Designing a minibinder against the sulfur carrier protein ThiS

How do you grip a surface that is partly bare backbone and partly a mix of greasy and charged side chains? That was the problem at this site on ThiS, from an endosymbiont of Galathealinum brachiosum, where a strand runs out into a glycine-rich tail beside a small hydrophobic patch with polar edges. All structures and binding effects described here were computed, not measured.

The target sequence: MKIHLNGKEINISIETTLLQLIADQGFAGKRLAAEVNHEIIPKAEHTHYKLKEQDRVEIVHAIGGG

The 93-residue starting binder: SSLTARVRARRTADGLDYDVTVTERRRGEPPRRQDYRMTRDQLERLLDLLGGLSPEDLDALDPERETTASFTIDRPSIAAKVPEVIERILAQQ

The predicted pose of the binder on its target:
């Protein structure tokens, strides 16, 4: 199925979760924000959030520290 | 656009609160600054949504030494929502 990730169209497997997408795109283990269709998805929901055809996904590694 | 949040611990009569300064930078415009005051629990809820700072980063903040920690969000759609998210968290108590 096709989705938009950070302004680029990509093909992913049917029933891919947001957590799986994050891992597959190289964001695993990073402190990040994820937005699907203009809604920020809490970290606890990433594991079971199923992506759908033509979802608009924004992922950002929020870079920081003291 | 991008957004930087800068965090300082502040001593209060009942313990610590946090001053959160949010600066949004948009091409061709002056920076926009908003200041918020958040409890530790409110700030942790914000960071659960946005990432950025770890609990260790927050624990290192010392109000007597005026230390700061910050994080930056470079995706405009997410950056634009940060003030709304903060205000919603603050309204929940």
């Amino acid at each position: 199925m096709k989705i938009h990730l950070n302004g680029k169209e990509i093909n992913i497997s049917i029933e891919t979760t947001l957590l799986q997408l994050i891992a597959d795109q190289g964001f695993a283990g990073k402190r990040l924000a994820a937005e699907v269709n203009h809604e920020i998805i809490p970290k606890a929901e990433h594991t079971h959030y199923k992506l759908k055809e033509q979802d608009r996904v924004e992922i950002v590694h929020a870079i920081g520290g003291g | 656009s991008s957004l930087t949040a800068r965090v300082r611990a502040r001593r209060t009569a009942d313990g610590l609160d946090y001053d959160v300064t949010v600066t949004e930078r948009r091409r061709g415009e002056p920076p926009r600054r908003q200041d918020y005051r958040m409890t530790r629990d409110q700030l942790e809820r914000l960071l659960d949504l946005l990432g950025g700072l770890s609990p260790e980063d927050l624990d290192a903040l010392d109000p007597e030494r005026e230390t700061t920690a910050s994080f930056t969000i470079d995706r405009p759609s997410i950056a634009a929502k940060v003030p709304e998210v903060i205000e919603r968290i603050l309204a929940q108590q």

In the starting model, binder Ser70 and Thr72 paired backbone to backbone with the target's tail. Binder Leu49, Ile73 and Ile78 covered hydrophobic surface, while Arg75 and Lys81 met target glutamates. Each mutant was compared with the parent sequence, meaning the best design up to that point.

The first mutant was T72S, in the binder's fourth strand, where Thr72 made a backbone hydrogen bond with target Ile63. Bottom line on T72S: predicted binding was essentially unaffected, and the parent stayed. Serine kept that bond, which suggests the threonine methyl group contributed little.

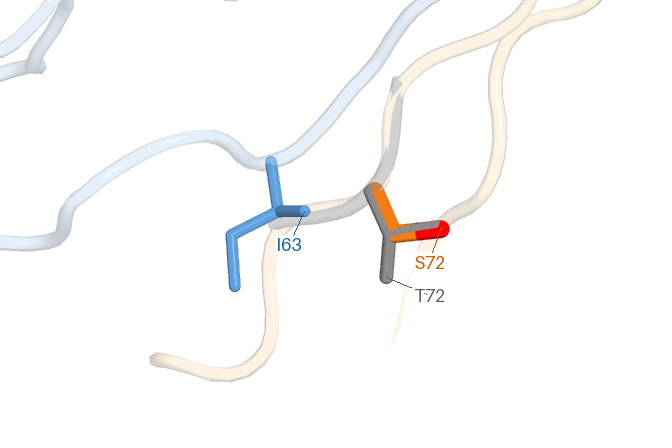
Close-up of T72S with target Ile63, showing the old side chain in gray, the new one in orange and the target residue in blue. Throughout, dashed lines are the polar contacts of just the one model drawn; only those that persist from model to model count as bonds in the text.

F71E changed the neighboring Phe71, which only grazed target Ala62, Ile63 and Gly64. Predicted affinity following F71E turned out far lower. No reliable bound arrangement emerged. The ring may have supported the binder's own packing beneath this strand, a job that a charged carboxylate does poorly.

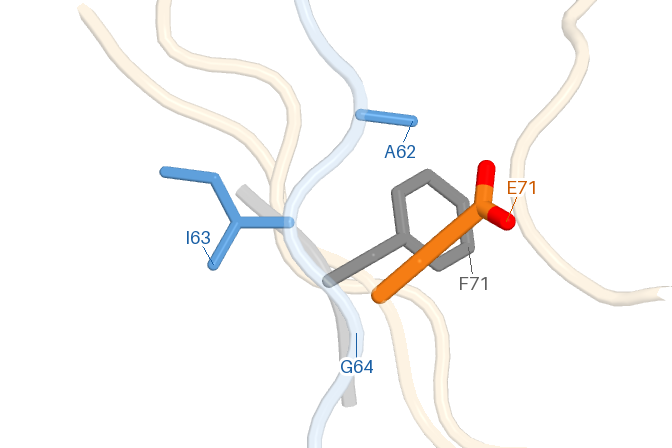
F71E with target Ala62, Ile63 and Gly64.

K81R sat in the binder's third helix, where Lys81 formed a salt bridge with target Glu35 and lay against His38 and Ile40. Relative to the parent sequence, modelled binding deteriorated. Arginine kept the salt bridge and added a hydrogen bond to the His38 backbone, but it lost Ile40. Lysine's slimmer chain probably suited that hydrophobic contact better.

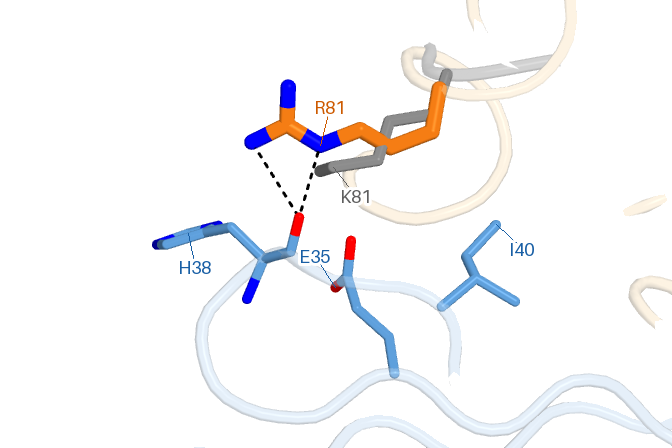
K81R with target Glu35, His38 and Ile40.

D57N removed a charge from the binder's second helix, where Asp57 brushed target Gly65 and Gly66. The computed call for D57N was that binding stayed about flat, so it was not adopted. Asparagine made no persistent contact with the target, and the charge at this peripheral position seemed to matter little.

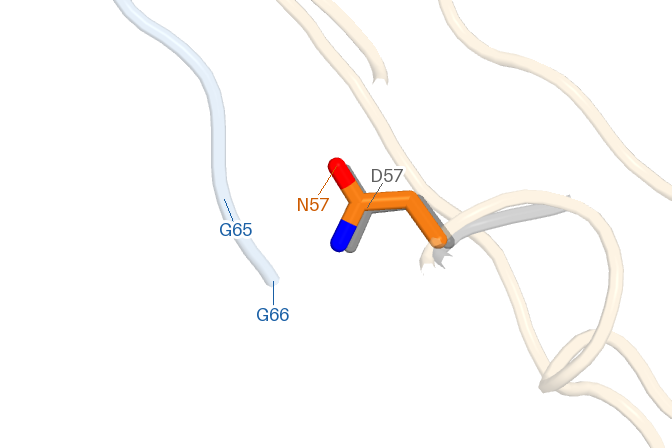
D57N with target Gly65 and Gly66.

G52R put a side chain on binder loop residue Gly52, which lay in faint contact with target Arg31, Ala62 and Gly64. When introduced into this binder, G52R severely impaired predicted binding. The complex could not be modelled with confidence. Likely causes include crowding, repulsion from Arg31, or loss of a backbone conformation that glycine adopts easily.

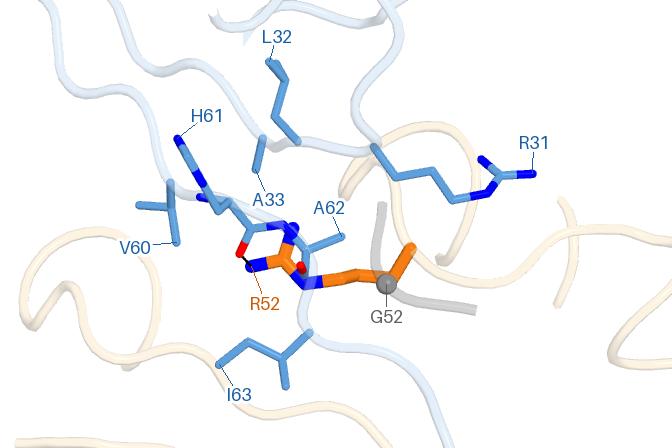
G52R with target Arg31, Leu32, Ala33 and Val60 through Ile63.

F71M returned to binder Phe71 and its light contact with target Ala62 through Gly64. Here the substitution lowered expected binding. Methionine still skimmed Ile63 and Gly64, but binder Leu53 no longer rested on target Gly65. Together with the glutamate result, this suggests that hydrophobicity helped at 71 and that the rigid ring held its surroundings in place better than a flexible chain.

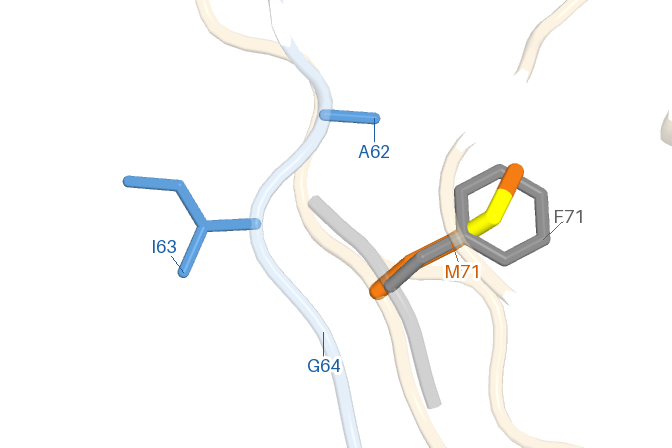
F71M with target Ala62, Ile63 and Gly64.

L53V shortened binder Leu53, a loop residue that had a backbone hydrogen bond with target Arg31 and leaned on Gly65. The bottom line was much poorer predicted binding, with no dependable placement on the target. Valine branches right next to the backbone and has less reach, so it may have both distorted the loop and fallen short of the tail.

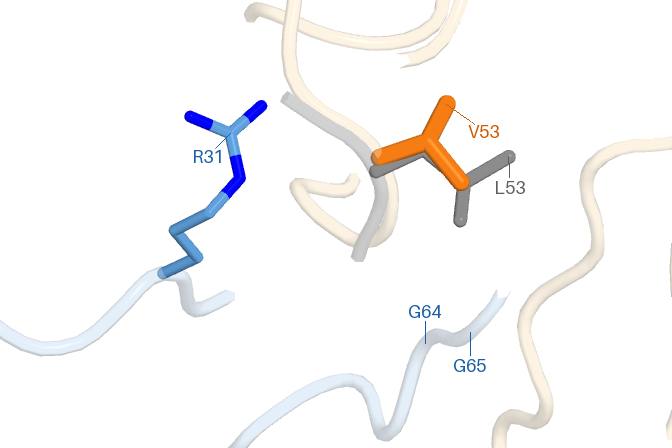
L53V with target Arg31, Gly64 and Gly65.

A69I enlarged Ala69 in the binder's fourth strand, which had only glancing contact with target Gly65 and Gly66. Computed affinity following A69I turned out lower. Isoleucine touched those glycines just as lightly, while the contact between binder Leu53 and Gly65 disappeared. The added bulk perhaps nudged the tail away without gaining anything in return.

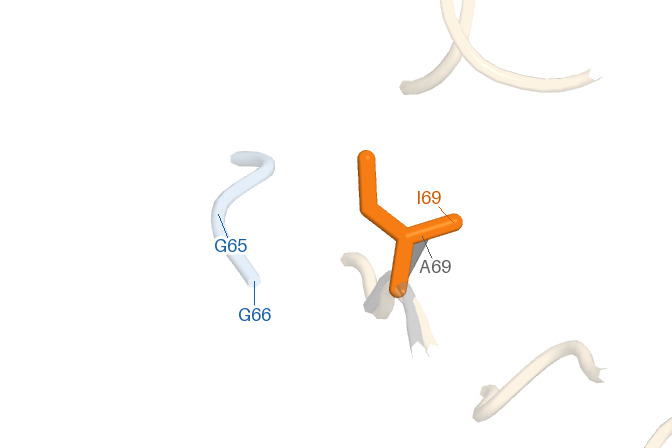
A69I with target Gly65 and Gly66.

S70I altered binder Ser70, whose backbone was hydrogen bonded to that of target Gly65. Against the parent sequence, predicted binding deteriorated sharply, and the model gave no convincing complex. Isoleucine can make the same backbone bond and usually suits strands, so the known contact does not explain this. Crowding by the larger side chain is one possibility.

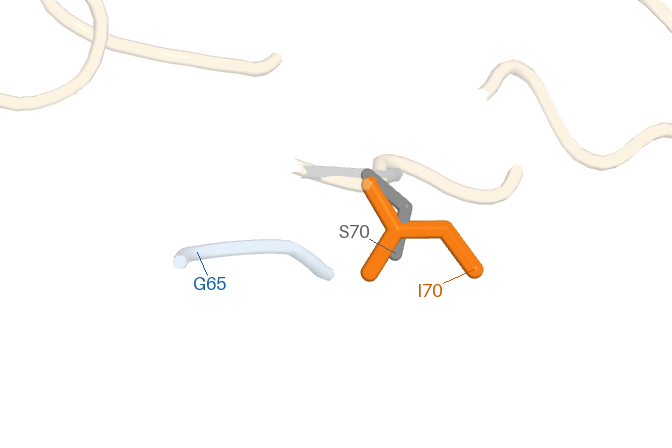
S70I, overlaid on the parent's bound arrangement, with target Gly65.

R75H replaced a well-connected binder loop residue. Arg75 formed a salt bridge with target Glu58, hydrogen bonded to the Asn6 backbone, and lay against Asn6 and Val60. The call for R75H was that predicted binding went up, and this mutant became the parent sequence.

Histidine gave up Asn6 but hydrogen bonded to Glu58 and nestled against Glu58 and Val60. Elsewhere, binder Asp48 gained a backbone hydrogen bond with target Lys43, and binder Ile78 lost contact with Glu58. The compact ring may have let the whole binder seat better, outweighing the lost salt bridge.

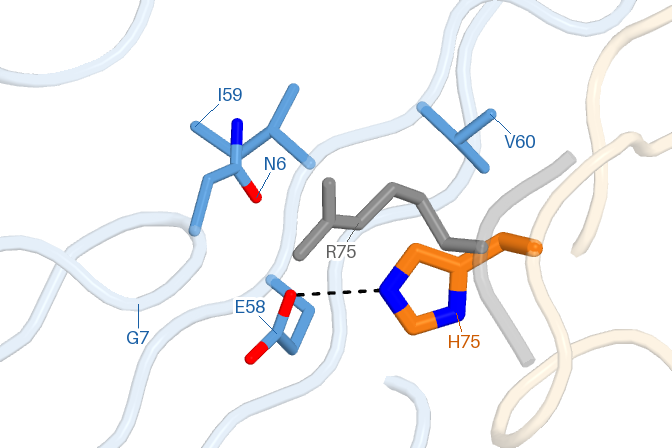
R75H with target Asn6, Gly7, Glu58, Ile59 and Val60.

H75E then changed that histidine, with its hydrogen bond to target Glu58 and its packing on Glu58 and Val60. When introduced into this binder, H75E impaired modelled binding, so His75 remained. Glutamate touched the same residues but traded the hydrogen bond for a close approach of like charges. Position 75 apparently preferred a donor facing Glu58, as both arginine and histidine had provided.

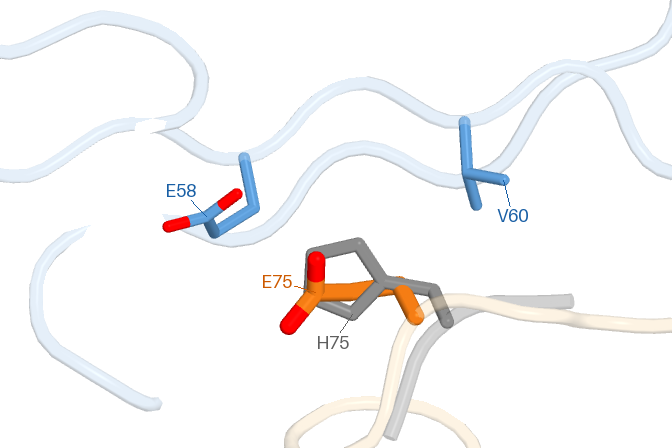
H75E with target Glu58 and Val60.

S77E lengthened Ser77 in the binder's third helix, which hydrogen bonded to target Glu35. Here the substitution raised predicted binding, and it was carried forward alongside His75.

Glu77 also sat near a like charge, packing on Glu35, but it reached target His38 for a hydrogen bond and Arg56 for a salt bridge. Those partners plausibly more than paid for the repulsion, a compensation that Glu75 had lacked. Binder Asp48 also gained packing on target Pro42, and binder Lys81 exchanged packing on His38 for a hydrogen bond to its backbone.

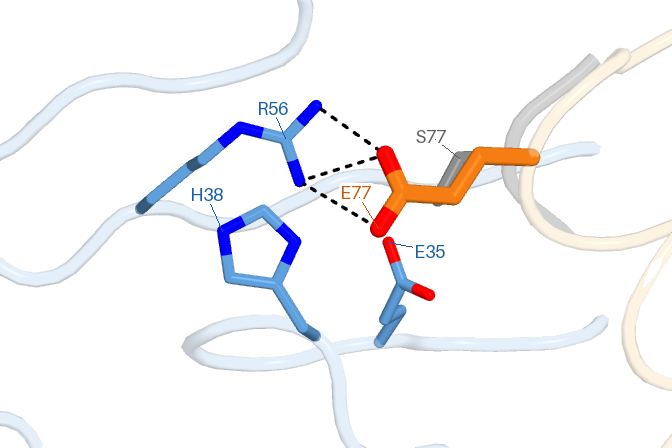
S77E with target Glu35, His38 and Arg56.

D48W was in the binder's first helix. By now Asp48 lay against target Pro42 and Lys43, shared a backbone hydrogen bond with Lys43, and hydrogen bonded to the Ala44 backbone. Bottom line on D48W: predicted binding was far poorer. No trustworthy complex was found. The indole was probably too large, and it could not take over the carboxylate's role as a hydrogen bond acceptor.

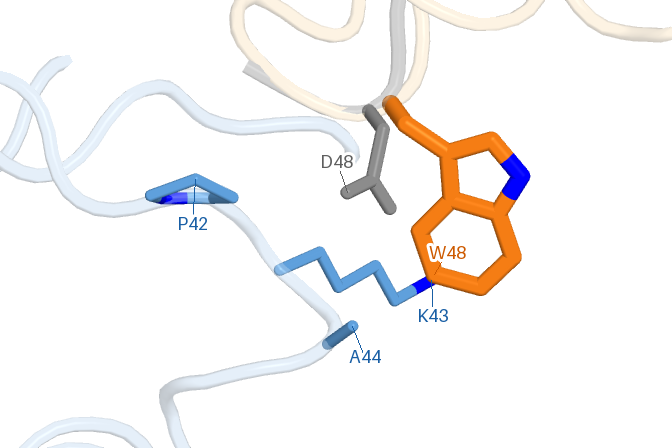
D48W with target Pro42, Lys43 and Ala44.

D48A trimmed the same binder aspartate, which sat against target Pro42 through Ala44. Expected affinity following D48A turned out lower. Alanine kept the backbone bond with Lys43 but lost the packing and the bond to Ala44. So bulk was unlikely to be the whole story at 48. Aspartate seemed to cap the start of the target's short helix, where exposed backbone NH groups welcome a carboxylate.

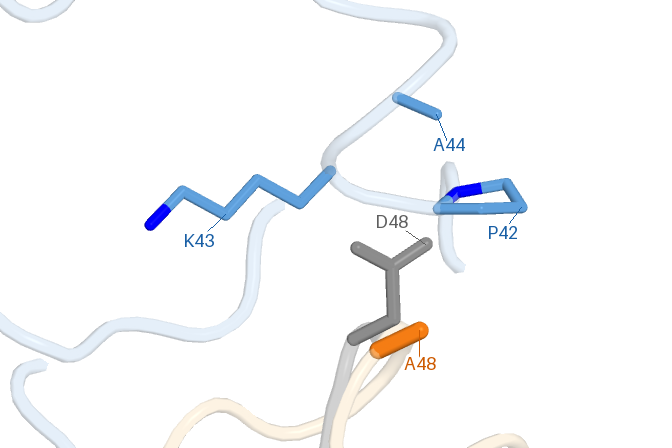
D48A with target Pro42, Lys43 and Ala44.

L49H changed the next residue of that binder helix, Leu49, which rested on target Ile40 and Pro42. Relative to the parent sequence, computed binding improved, and His49 joined His75 and Glu77 in the new parent. Histidine touched the same residues, so the contacts do not explain the gain. A flat, polar ring might suit a spot that is partly exposed to water.

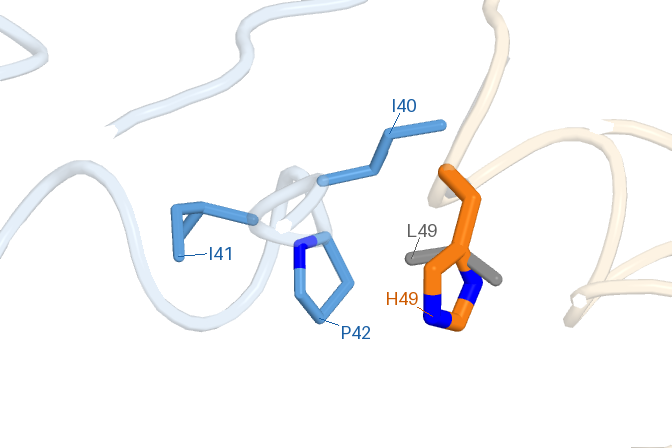
L49H with target Ile40, Ile41 and Pro42.

G52K revisited binder Gly52, in light contact with target Arg31, Ala62 and Gly64. The call for G52K was that predicted binding went steeply down. As with arginine, no credible bound arrangement emerged. Both replacements were long and positive, so the pair could not distinguish charge from size or from a need for glycine's backbone freedom.

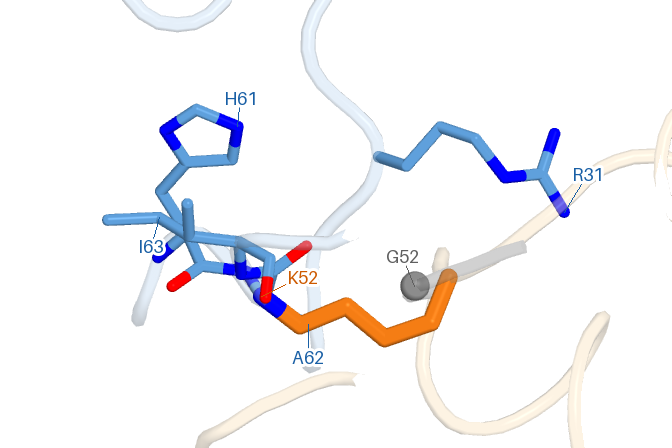
G52K, overlaid on the parent's bound arrangement, with target Arg31, His61, Ala62 and Ile63.

L50W enlarged Leu50 in the binder's first helix, which lightly touched target Leu32, Ala33, Ile40 and Ala62. When introduced into this binder, L50W greatly impaired predicted binding, and the complex could not be placed reliably. The surroundings were hydrophobic, but those light contacts evidently did not mean there was room for an indole.

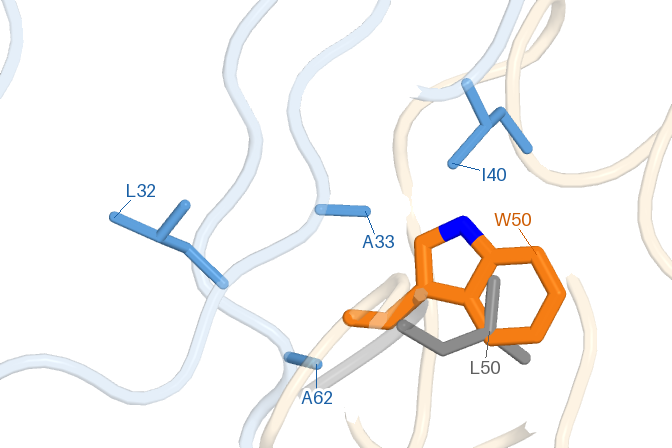
L50W, overlaid on the parent's bound arrangement, with target Leu32, Ala33, Ile40 and Ala62.

The best design overall carried L49H, R75H and S77E. Its interface was modelled with confidence, and it was predicted to bind far better than the starting design.

Its sequence: SSLTARVRARRTADGLDYDVTVTERRRGEPPRRQDYRMTRDQLERLLDHLGGLSPEDLDALDPERETTASFTIDHPEIAAKVPEVIERILAQQ

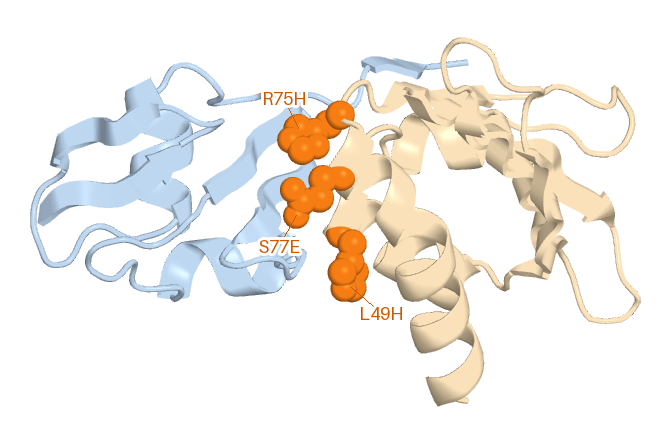
The whole final complex, with the target in pale blue, the binder in pale orange and the side chains that differ from the start as orange spheres.

The predictions favored a binder that made close backbone contact with this target. Binder Ser70 and Thr72 paired with target Gly65 and Ile63, while binder Gly51 and Leu53 hydrogen bonded to target Leu32 and Arg31. Around those bonds, the preferred binder residues were leucine at 50 and 53, glycine at 52, small side chains at 69 and 70, and phenylalanine at 71. Either serine or threonine served at 72.

For side-chain contacts, the models favored a short acceptor, Asp48, at the target's Lys43 and Ala44, and a histidine ring at 49 over Ile40 and Pro42. They also favored a compact donor, His75, facing target Glu58 and Val60, and an acid, Glu77, long enough to reach His38 and Arg56. Binder Lys81 paired with target Glu35 while touching Ile40, and binder Ile78, which was never varied, covered Ala33.

The predictions argued against extra bulk at binder positions 48, 50, 52, 69 and 70, against shortening Asp48 or Leu53, and against replacing Phe71 or swapping Lys81 for arginine. They also disfavored placing an acid beside a target glutamate unless it had compensating partners within reach.